# Designing a nanobody against a DUF4031 domain-containing protein

The site on this DUF4031 domain-containing protein from Actinomycetes poses a mixed chemical problem. Aromatic and aliphatic side chains lie among lysines, arginines and loop backbone, so a binder must cover greasy surface without leaving polar groups stranded.

Target sequence: MTVYVDNARIPARVGRHATTWSHLFADTQDELHAFAARLGLRRSWFQDPVKIGKPFKARPGSRAAENWHYDVTESKRAQAVRLGAVEVSWRDAVAIINARYQAGQGAESEMEKQA

Starting nanobody (VHH): DVQLVESGGGLVQAGGSLRVSCAASGRTFILLRMGWFRQAPGKEREFVAAINWDDGDTYYADSVKGRFTISRDSAKNTVYLQMNSLKPEDTAVYYCAAAVWLSSFGPGFEGAYRYWGQGTQVTVSS

Here is the predicted structure of the unmutated complex.
């Protein structure tokens, strides 16, 4: 299981339509993009913190840079679960992403020691 | 988890200055942005200012630009809001908030802030 959808359900209004949004993410970006395509999401909807302009931009290699995701409506969230996405709480989502970030930090440190 | 505690509120005369503080504790390394919101009696909570945790970039509501300054002491995990040239219209409970996800709707989008403090009262007398 490498693709996750959280339960953030952040309310946001787009024009006259109120809806809730949750986060779709994965262990790797390649897995995420492949899954998002099956879900019918456009690649241009991908939220990459290092490529987003101000006011959201993250520095490469930072913890914030690990928060790449797609935003999904309640309907797309339900479809993602039917396609095999793992449901997690938003607190667990933060923990998963932080653990991935910390693992990358350890790998960089070990490579530096070998040099 | 993260806990936010505001301090520094009080009573001040119009034209005066006041600094409020927000101390973050717990797993603060997960934070991406901290912000200040305010709510006057009978009104909706509104955005005041925000600061990015990583790069320190700042954002302000139009109503406070030039009068308020948000800043951060990274060593103390504390965010400050320096409020100058205070007006009676600035009277409100000021809430500190923190986000762990970046919002497509910008730094003033309340729904993106997951952690909230208890608020501190600021009263500006005429």
């Amino acid at each position: 299981m490498t693709v996750y959808v959280d339960n953030a359900r952040i309310p946001a209004r787009v024009g006259r339509h109120a809806t809730t949004w949750s986060h779709l993410f994965a262990d790797t970006q390649d897995e995420l993009h492949a899954f998002a395509a099956r879900l019918g999401l456009r690649r241009s909807w991908f939220q990459d913190p290092v490529k987003i302009g101000k006011p959201f931009k993250a520095r490469p290699g930072s913890r914030a840079a690990e928060n790449w995701h797609y935003d999904v409506t309640e309907s797309k969230r339900a479809q993602a679960v039917r396609l095999g996405a793992v449901e997690v709480s938003w607190r667990d989502a933060v923990a998963i992403i932080n653990a991935r970030y910390q693992a990358g930090q350890g790998a960089e440190s070990e490579m530096e020691k070998q040099a | 988890d993260v806990q936010l505690v505001e301090s520094g509120g009080g009573l001040v005369q119009a034209g005066g200055s006041l600094r409020v503080s927000c101390a973050a504790s717990g797993r603060t390394f997960i934070l991406l942005r901290m912000g200040w919101f305010r709510q006057a009696p009978g009104k909706e909570r509104e955005f005041v200012a925000a600061i990015n945790w990583d790069d320190g970039d700042t954002y302000y509501a139009d109503s406070v630009k030039g009068r308020f300054t948000i800043s951060r002491d990274s060593a103390k995990n504390t965010v400050y809001l320096q409020m100058n040239s205070l007006k009676p219209e600035d009277t409100a409970v000021y809430y500190c908030a923190a986000a762990v996800w970046l919002s497509s709707f910008g730094p003033g989008f309340e729904g993106a802030y997951r952690y909230w403090g208890q608020g501190t009262q600021v009263t500006v007398s005429s």

The structures and binding effects described here come from computation, and none has been measured. Numbering is sequential along each chain and follows no antibody scheme. Every change is to the nanobody, and each trial is compared with the parent, the best design so far.

## Asparagine in place of Phe109

This CDR3 change is predicted to boost binding greatly. Phe109 lies against the target's Ile10 and Ala12, whereas asparagine hydrogen-bonds to the backbone of Pro11 between them. Nanobody Ala112 now reaches Ile10 and Phe105 reaches target Asp71, although Asp57 loses its salt bridge to target Lys54. A small amide probably suits this exposed strand backbone better than a ring does. The variant becomes the parent.

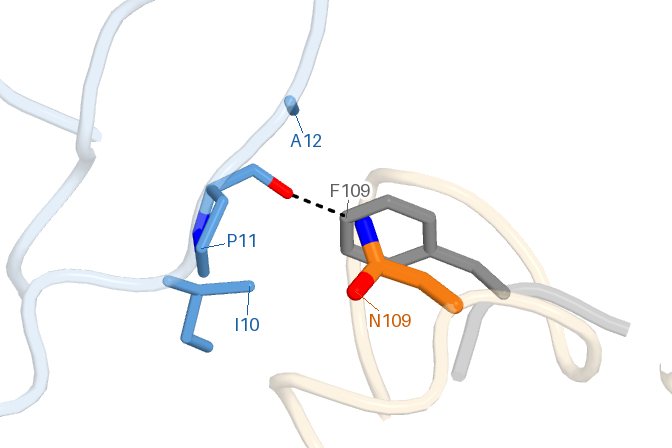
Asparagine (orange) in place of Phe109 (gray), with target Ile10, Pro11 and Ala12 in blue. Dashes in these pictures mark polar contacts in a single prediction; the text follows the consensus of the predictions, so the two can differ.

## Glycine in place of Ser104

With glycine at this CDR3 position, the design scores below the parent. Serine hydrogen-bonds to the target's Gln47, His69 and Asp71, which glycine hardly reaches. Leaving that polar cluster without a partner may outweigh the extra packing gained by nanobody Trp101.

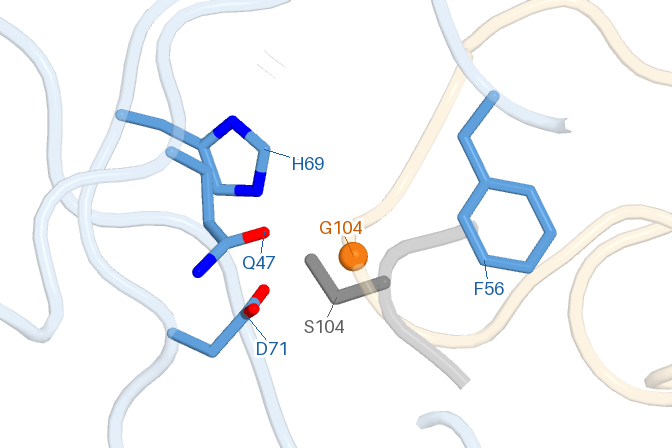
Glycine in place of Ser104, with target Gln47, Phe56, His69 and Asp71.

## Proline in place of Phe29, valine in place of Ile30, isoleucine in place of Asp54

Together, these changes are predicted to diminish binding sharply. In CDR1, position 29 gives up its backbone hydrogen bond to target Arg63 and rests on Val94, while position 30 shifts from Val94 to Arg63. In CDR2, isoleucine cannot keep the salt bridge from Asp54 to target Arg59. Either polar loss could matter, but the trial does not separate them.

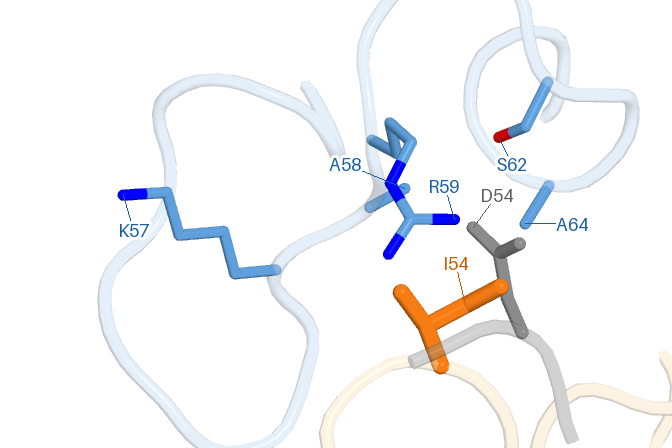
Isoleucine in place of Asp54, with target Lys57, Ala58, Arg59, Ser62 and Ala64.

## Lysine in place of Phe105

The lysine variant scores far below the parent. In CDR3, Phe105 fits against the target's Ala12, Trp21 and Asp71, and lysine keeps only Ala12. It forms no salt bridge with Asp71, which suggests that a broad ring is more useful here than a positive charge.

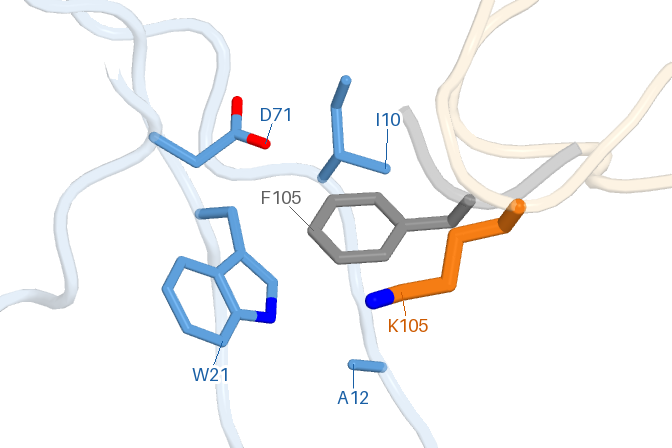
Lysine in place of Phe105, with target Ile10, Ala12, Trp21 and Asp71.

## Histidine in place of Gly111

Histidine here is predicted to diminish binding. Gly111, in CDR3, only grazes target Ile10 and Pro11, and the new ring leans on Pro11. The added contact does not explain the decline; the loop may depend on glycine's small size or backbone freedom.

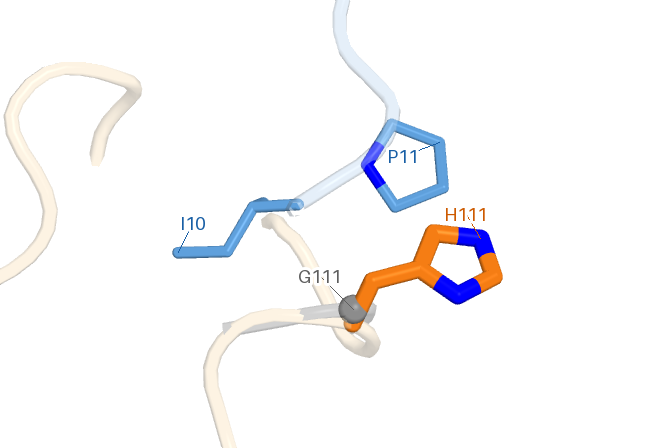
Histidine in place of Gly111, with target Ile10 and Pro11.

## Serine in place of Asp54, glutamate in place of Asp57, glutamate in place of Tyr115

This combination scores below the parent. Serine forfeits the CDR2 salt bridge to target Arg59, and neither acid at position 57 finds a lasting partner. In CDR3, Tyr115 packs against target Trp90 and hydrogen-bonds to Arg91, while glutamate scarcely meets either, despite its complementary charge to the arginine. The cost cannot be assigned to one change.

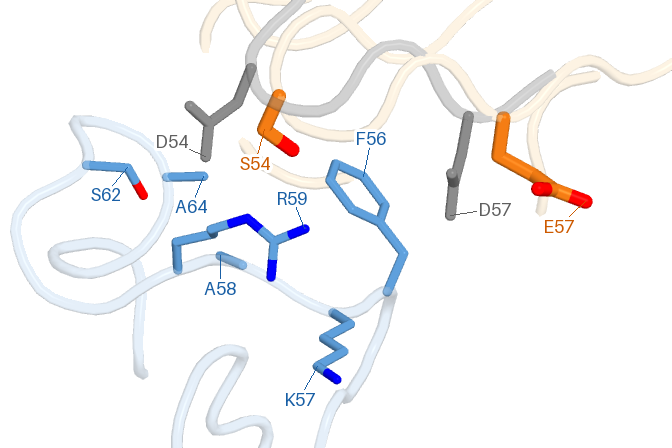
Serine in place of Asp54 and glutamate in place of Asp57, with target Phe56, Lys57, Ala58, Arg59, Ser62 and Ala64.

## Serine in place of Phe29, histidine in place of Trp101, leucine in place of Phe105

These changes put the design far below the parent, and its placement on the target becomes too uncertain to read contacts from. In the parent, the backbone of Phe29 bonds to target Arg63, Trp101 rests on His23, and Phe105 covers Ala12, Trp21 and Asp71. Shrinking these aromatics all at once plausibly removes too much anchoring surface.

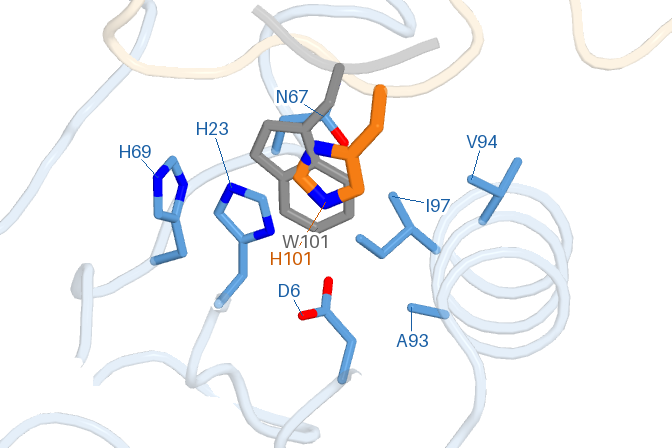
Histidine in place of Trp101, with target Asp6, His23, Asn67, His69, Ala93, Val94 and Ile97.

## Asparagine in place of Tyr115

On its own, this change is predicted to diminish binding greatly. Asparagine retains neither tyrosine's packing on target Trp90 nor its hydrogen bond to Arg91, and nanobody Ala112 also leaves target Ile10. The short amide seems unable to reach the helix that the ring contacts.

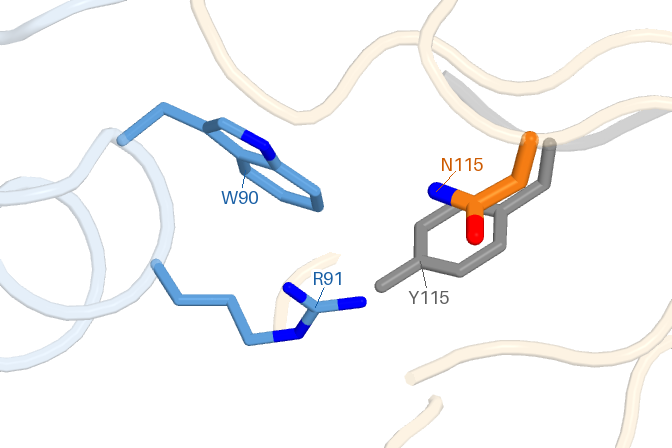
Asparagine in place of Tyr115, with target Trp90 and Arg91.

## Methionine in place of Leu31, tyrosine in place of Arg114, lysine in place of Tyr115

The resulting design scores well below the parent. Position 31, in CDR1, makes no stable contact before or after. In CDR3, Arg114 bonds to the backbone of target Ala8 and lies along Trp90, but tyrosine merely brushes Arg91, and Lys115 finds no partner. Nanobody Arg27 also comes near the like charge of Arg91. Losing the hold on Trp90 is a likely contributor, though no change is isolated.

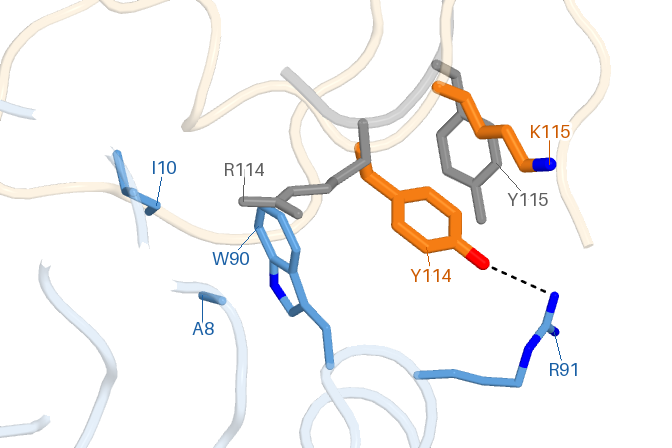
Tyrosine in place of Arg114 and lysine in place of Tyr115, with target Ala8, Ile10, Trp90 and Arg91.

## Lysine in place of Ser104

Lysine scores about level with the parent, which is retained. It trades serine's hydrogen bonds for a salt bridge to target Asp71 and packing against Gln47 and Phe56, while nanobody Phe105 loses touch with Asp71. The gains and losses appear to cancel. Unlike glycine, both serine and lysine give this polar cluster a partner.

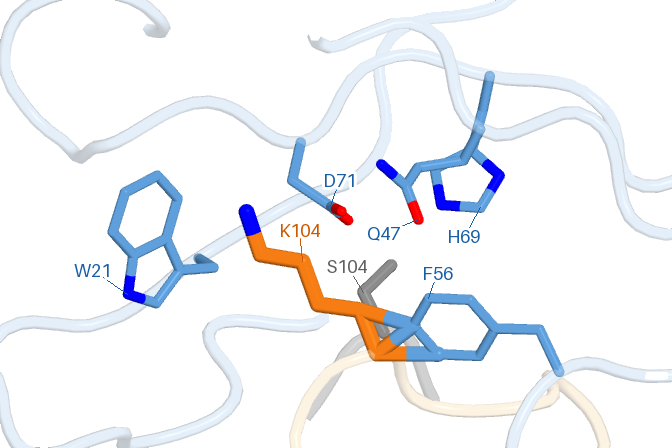
Lysine in place of Ser104, with target Trp21, Gln47, Phe56, His69 and Asp71.

## Methionine in place of Gly111

A large drop in binding is predicted for methionine. Like histidine, it adds contact with target Pro11, but here Phe105 also parts from target Asp71 and Ala112 from Ile10. Both results suggest that bulk at position 111 fits CDR3 poorly.

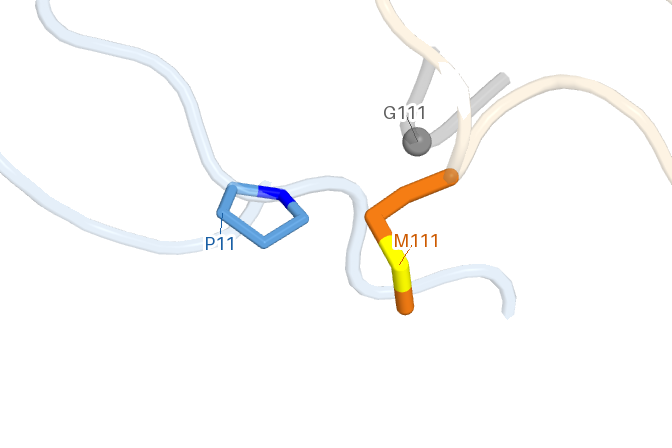
Methionine in place of Gly111, with target Pro11.

## Glutamine in place of Tyr115

Glutamine scores far below the parent. Though longer than asparagine, it only skims target Trp90 and makes no hydrogen bond to Arg91. Extra reach apparently cannot replace tyrosine's flat aromatic face.

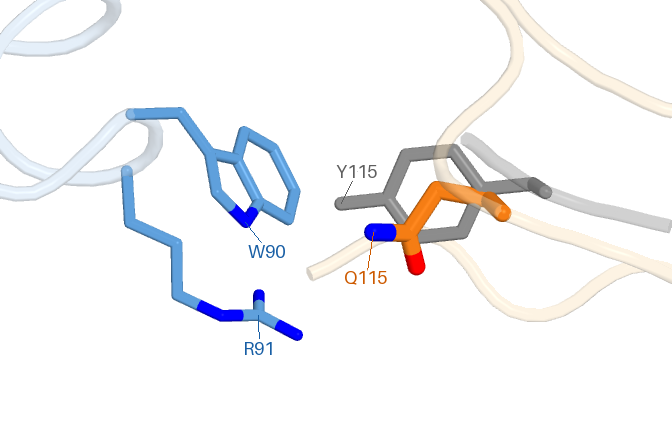
Glutamine in place of Tyr115, with target Trp90 and Arg91.

## Proline in place of Val100

This CDR3 change is predicted to boost binding. Valine and proline both sit against the target's Trp90 and Val94, so the contacts do not account for the gain. Proline restricts the backbone and may hold the loop in its bound shape. The change is carried into the new parent.

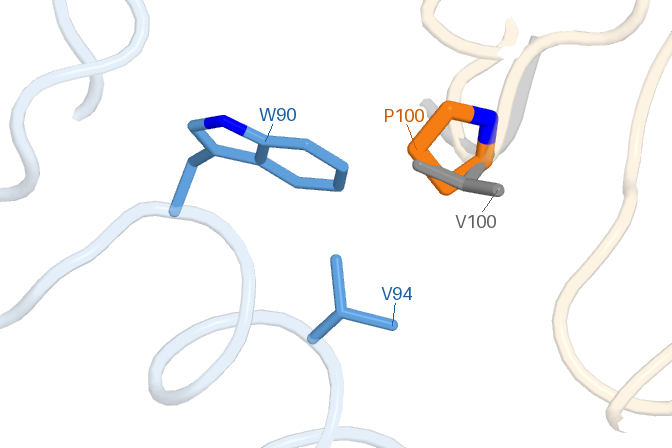
Proline in place of Val100, with target Trp90 and Val94.

## Leucine in place of Phe29, serine in place of Asn52, lysine in place of Tyr59

The combined variant scores above the parent and replaces it. Leu29 keeps the backbone bond to target Arg63 but drops the contact with Asn98. In CDR2, Asn52 hardly touches target Pro55, whereas serine packs against Phe56. Lys59 gives up tyrosine's hydrogen bond to the Pro55 backbone but lies against both Pro55 and Phe56.

Nanobody Arg33 and Ala50 also close on Phe56, while Ser104 loses its bonds to target His69 and Asp71. Better enclosure of Phe56 may explain the gain, but credit belongs to the set.

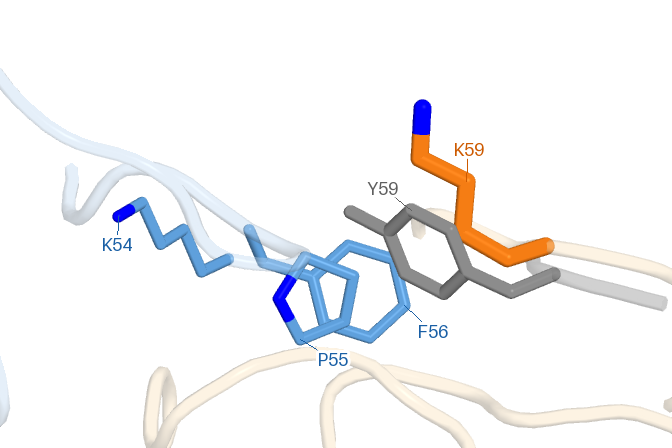
Lysine in place of Tyr59, with target Lys54, Pro55 and Phe56.

## Threonine in place of Arg114

Threonine is predicted to diminish binding substantially. It still touches target Trp90 but lacks arginine's hydrogen bond to the Ala8 backbone. Further along CDR3, Leu102 leaves target Phe56 and Ala58, and Ser103 loses its bond to the Lys54 backbone. Arginine's long reach may help position the whole loop.

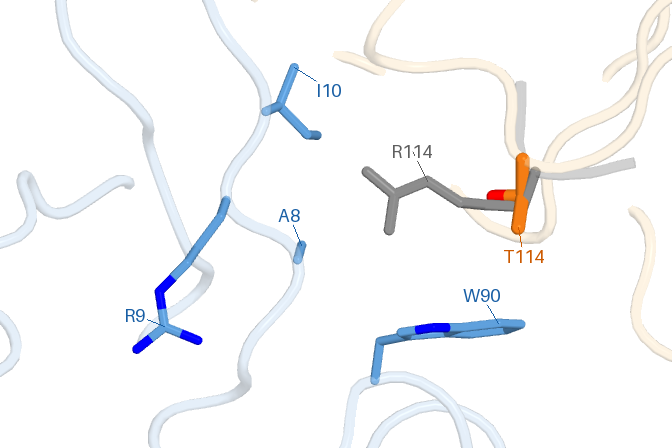
Threonine in place of Arg114, with target Ala8, Arg9, Ile10 and Trp90.

## The final design

The best design carries Leu29, Ser52, Lys59, Pro100 and Asn109. It scores far above the starting nanobody, and its interface is modelled with confidence.

Final sequence: DVQLVESGGGLVQAGGSLRVSCAASGRTLILLRMGWFRQAPGKEREFVAAISWDDGDTKYADSVKGRFTISRDSAKNTVYLQMNSLKPEDTAVYYCAAAPWLSSFGPGNEGAYRYWGQGTQVTVSS

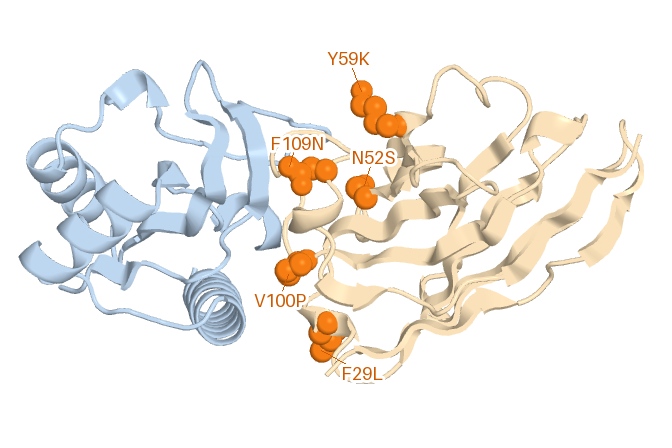
The final complex, with the target pale blue, the nanobody pale orange and the changed side chains as orange spheres.

## What this target wants from a binder

The predictions favor a CDR3 that combines aromatic packing with hydrogen bonds to the target's backbone. Trp101 lies against target His23 and Trp90, Phe105 against Trp21, and Tyr115 against Trp90, while Asn109 and Arg114 bond to the backbone of Pro11 and Ala8. Proline suits position 100, glycine suits 111, and 104 accepts serine or lysine.

Elsewhere, the preferred design surrounds target Phe56 with Arg33, Ala50, Ser52, Lys59 and Leu102. It also offers CDR1 backbone to target Arg63, and Asp54 and Asp55 to Arg63 and Arg59, though these features are not tested singly.

The predictions argue against lysine at 105, bulk at 111, glycine at 104, threonine at 114 and polar, non-aromatic replacements for Tyr115.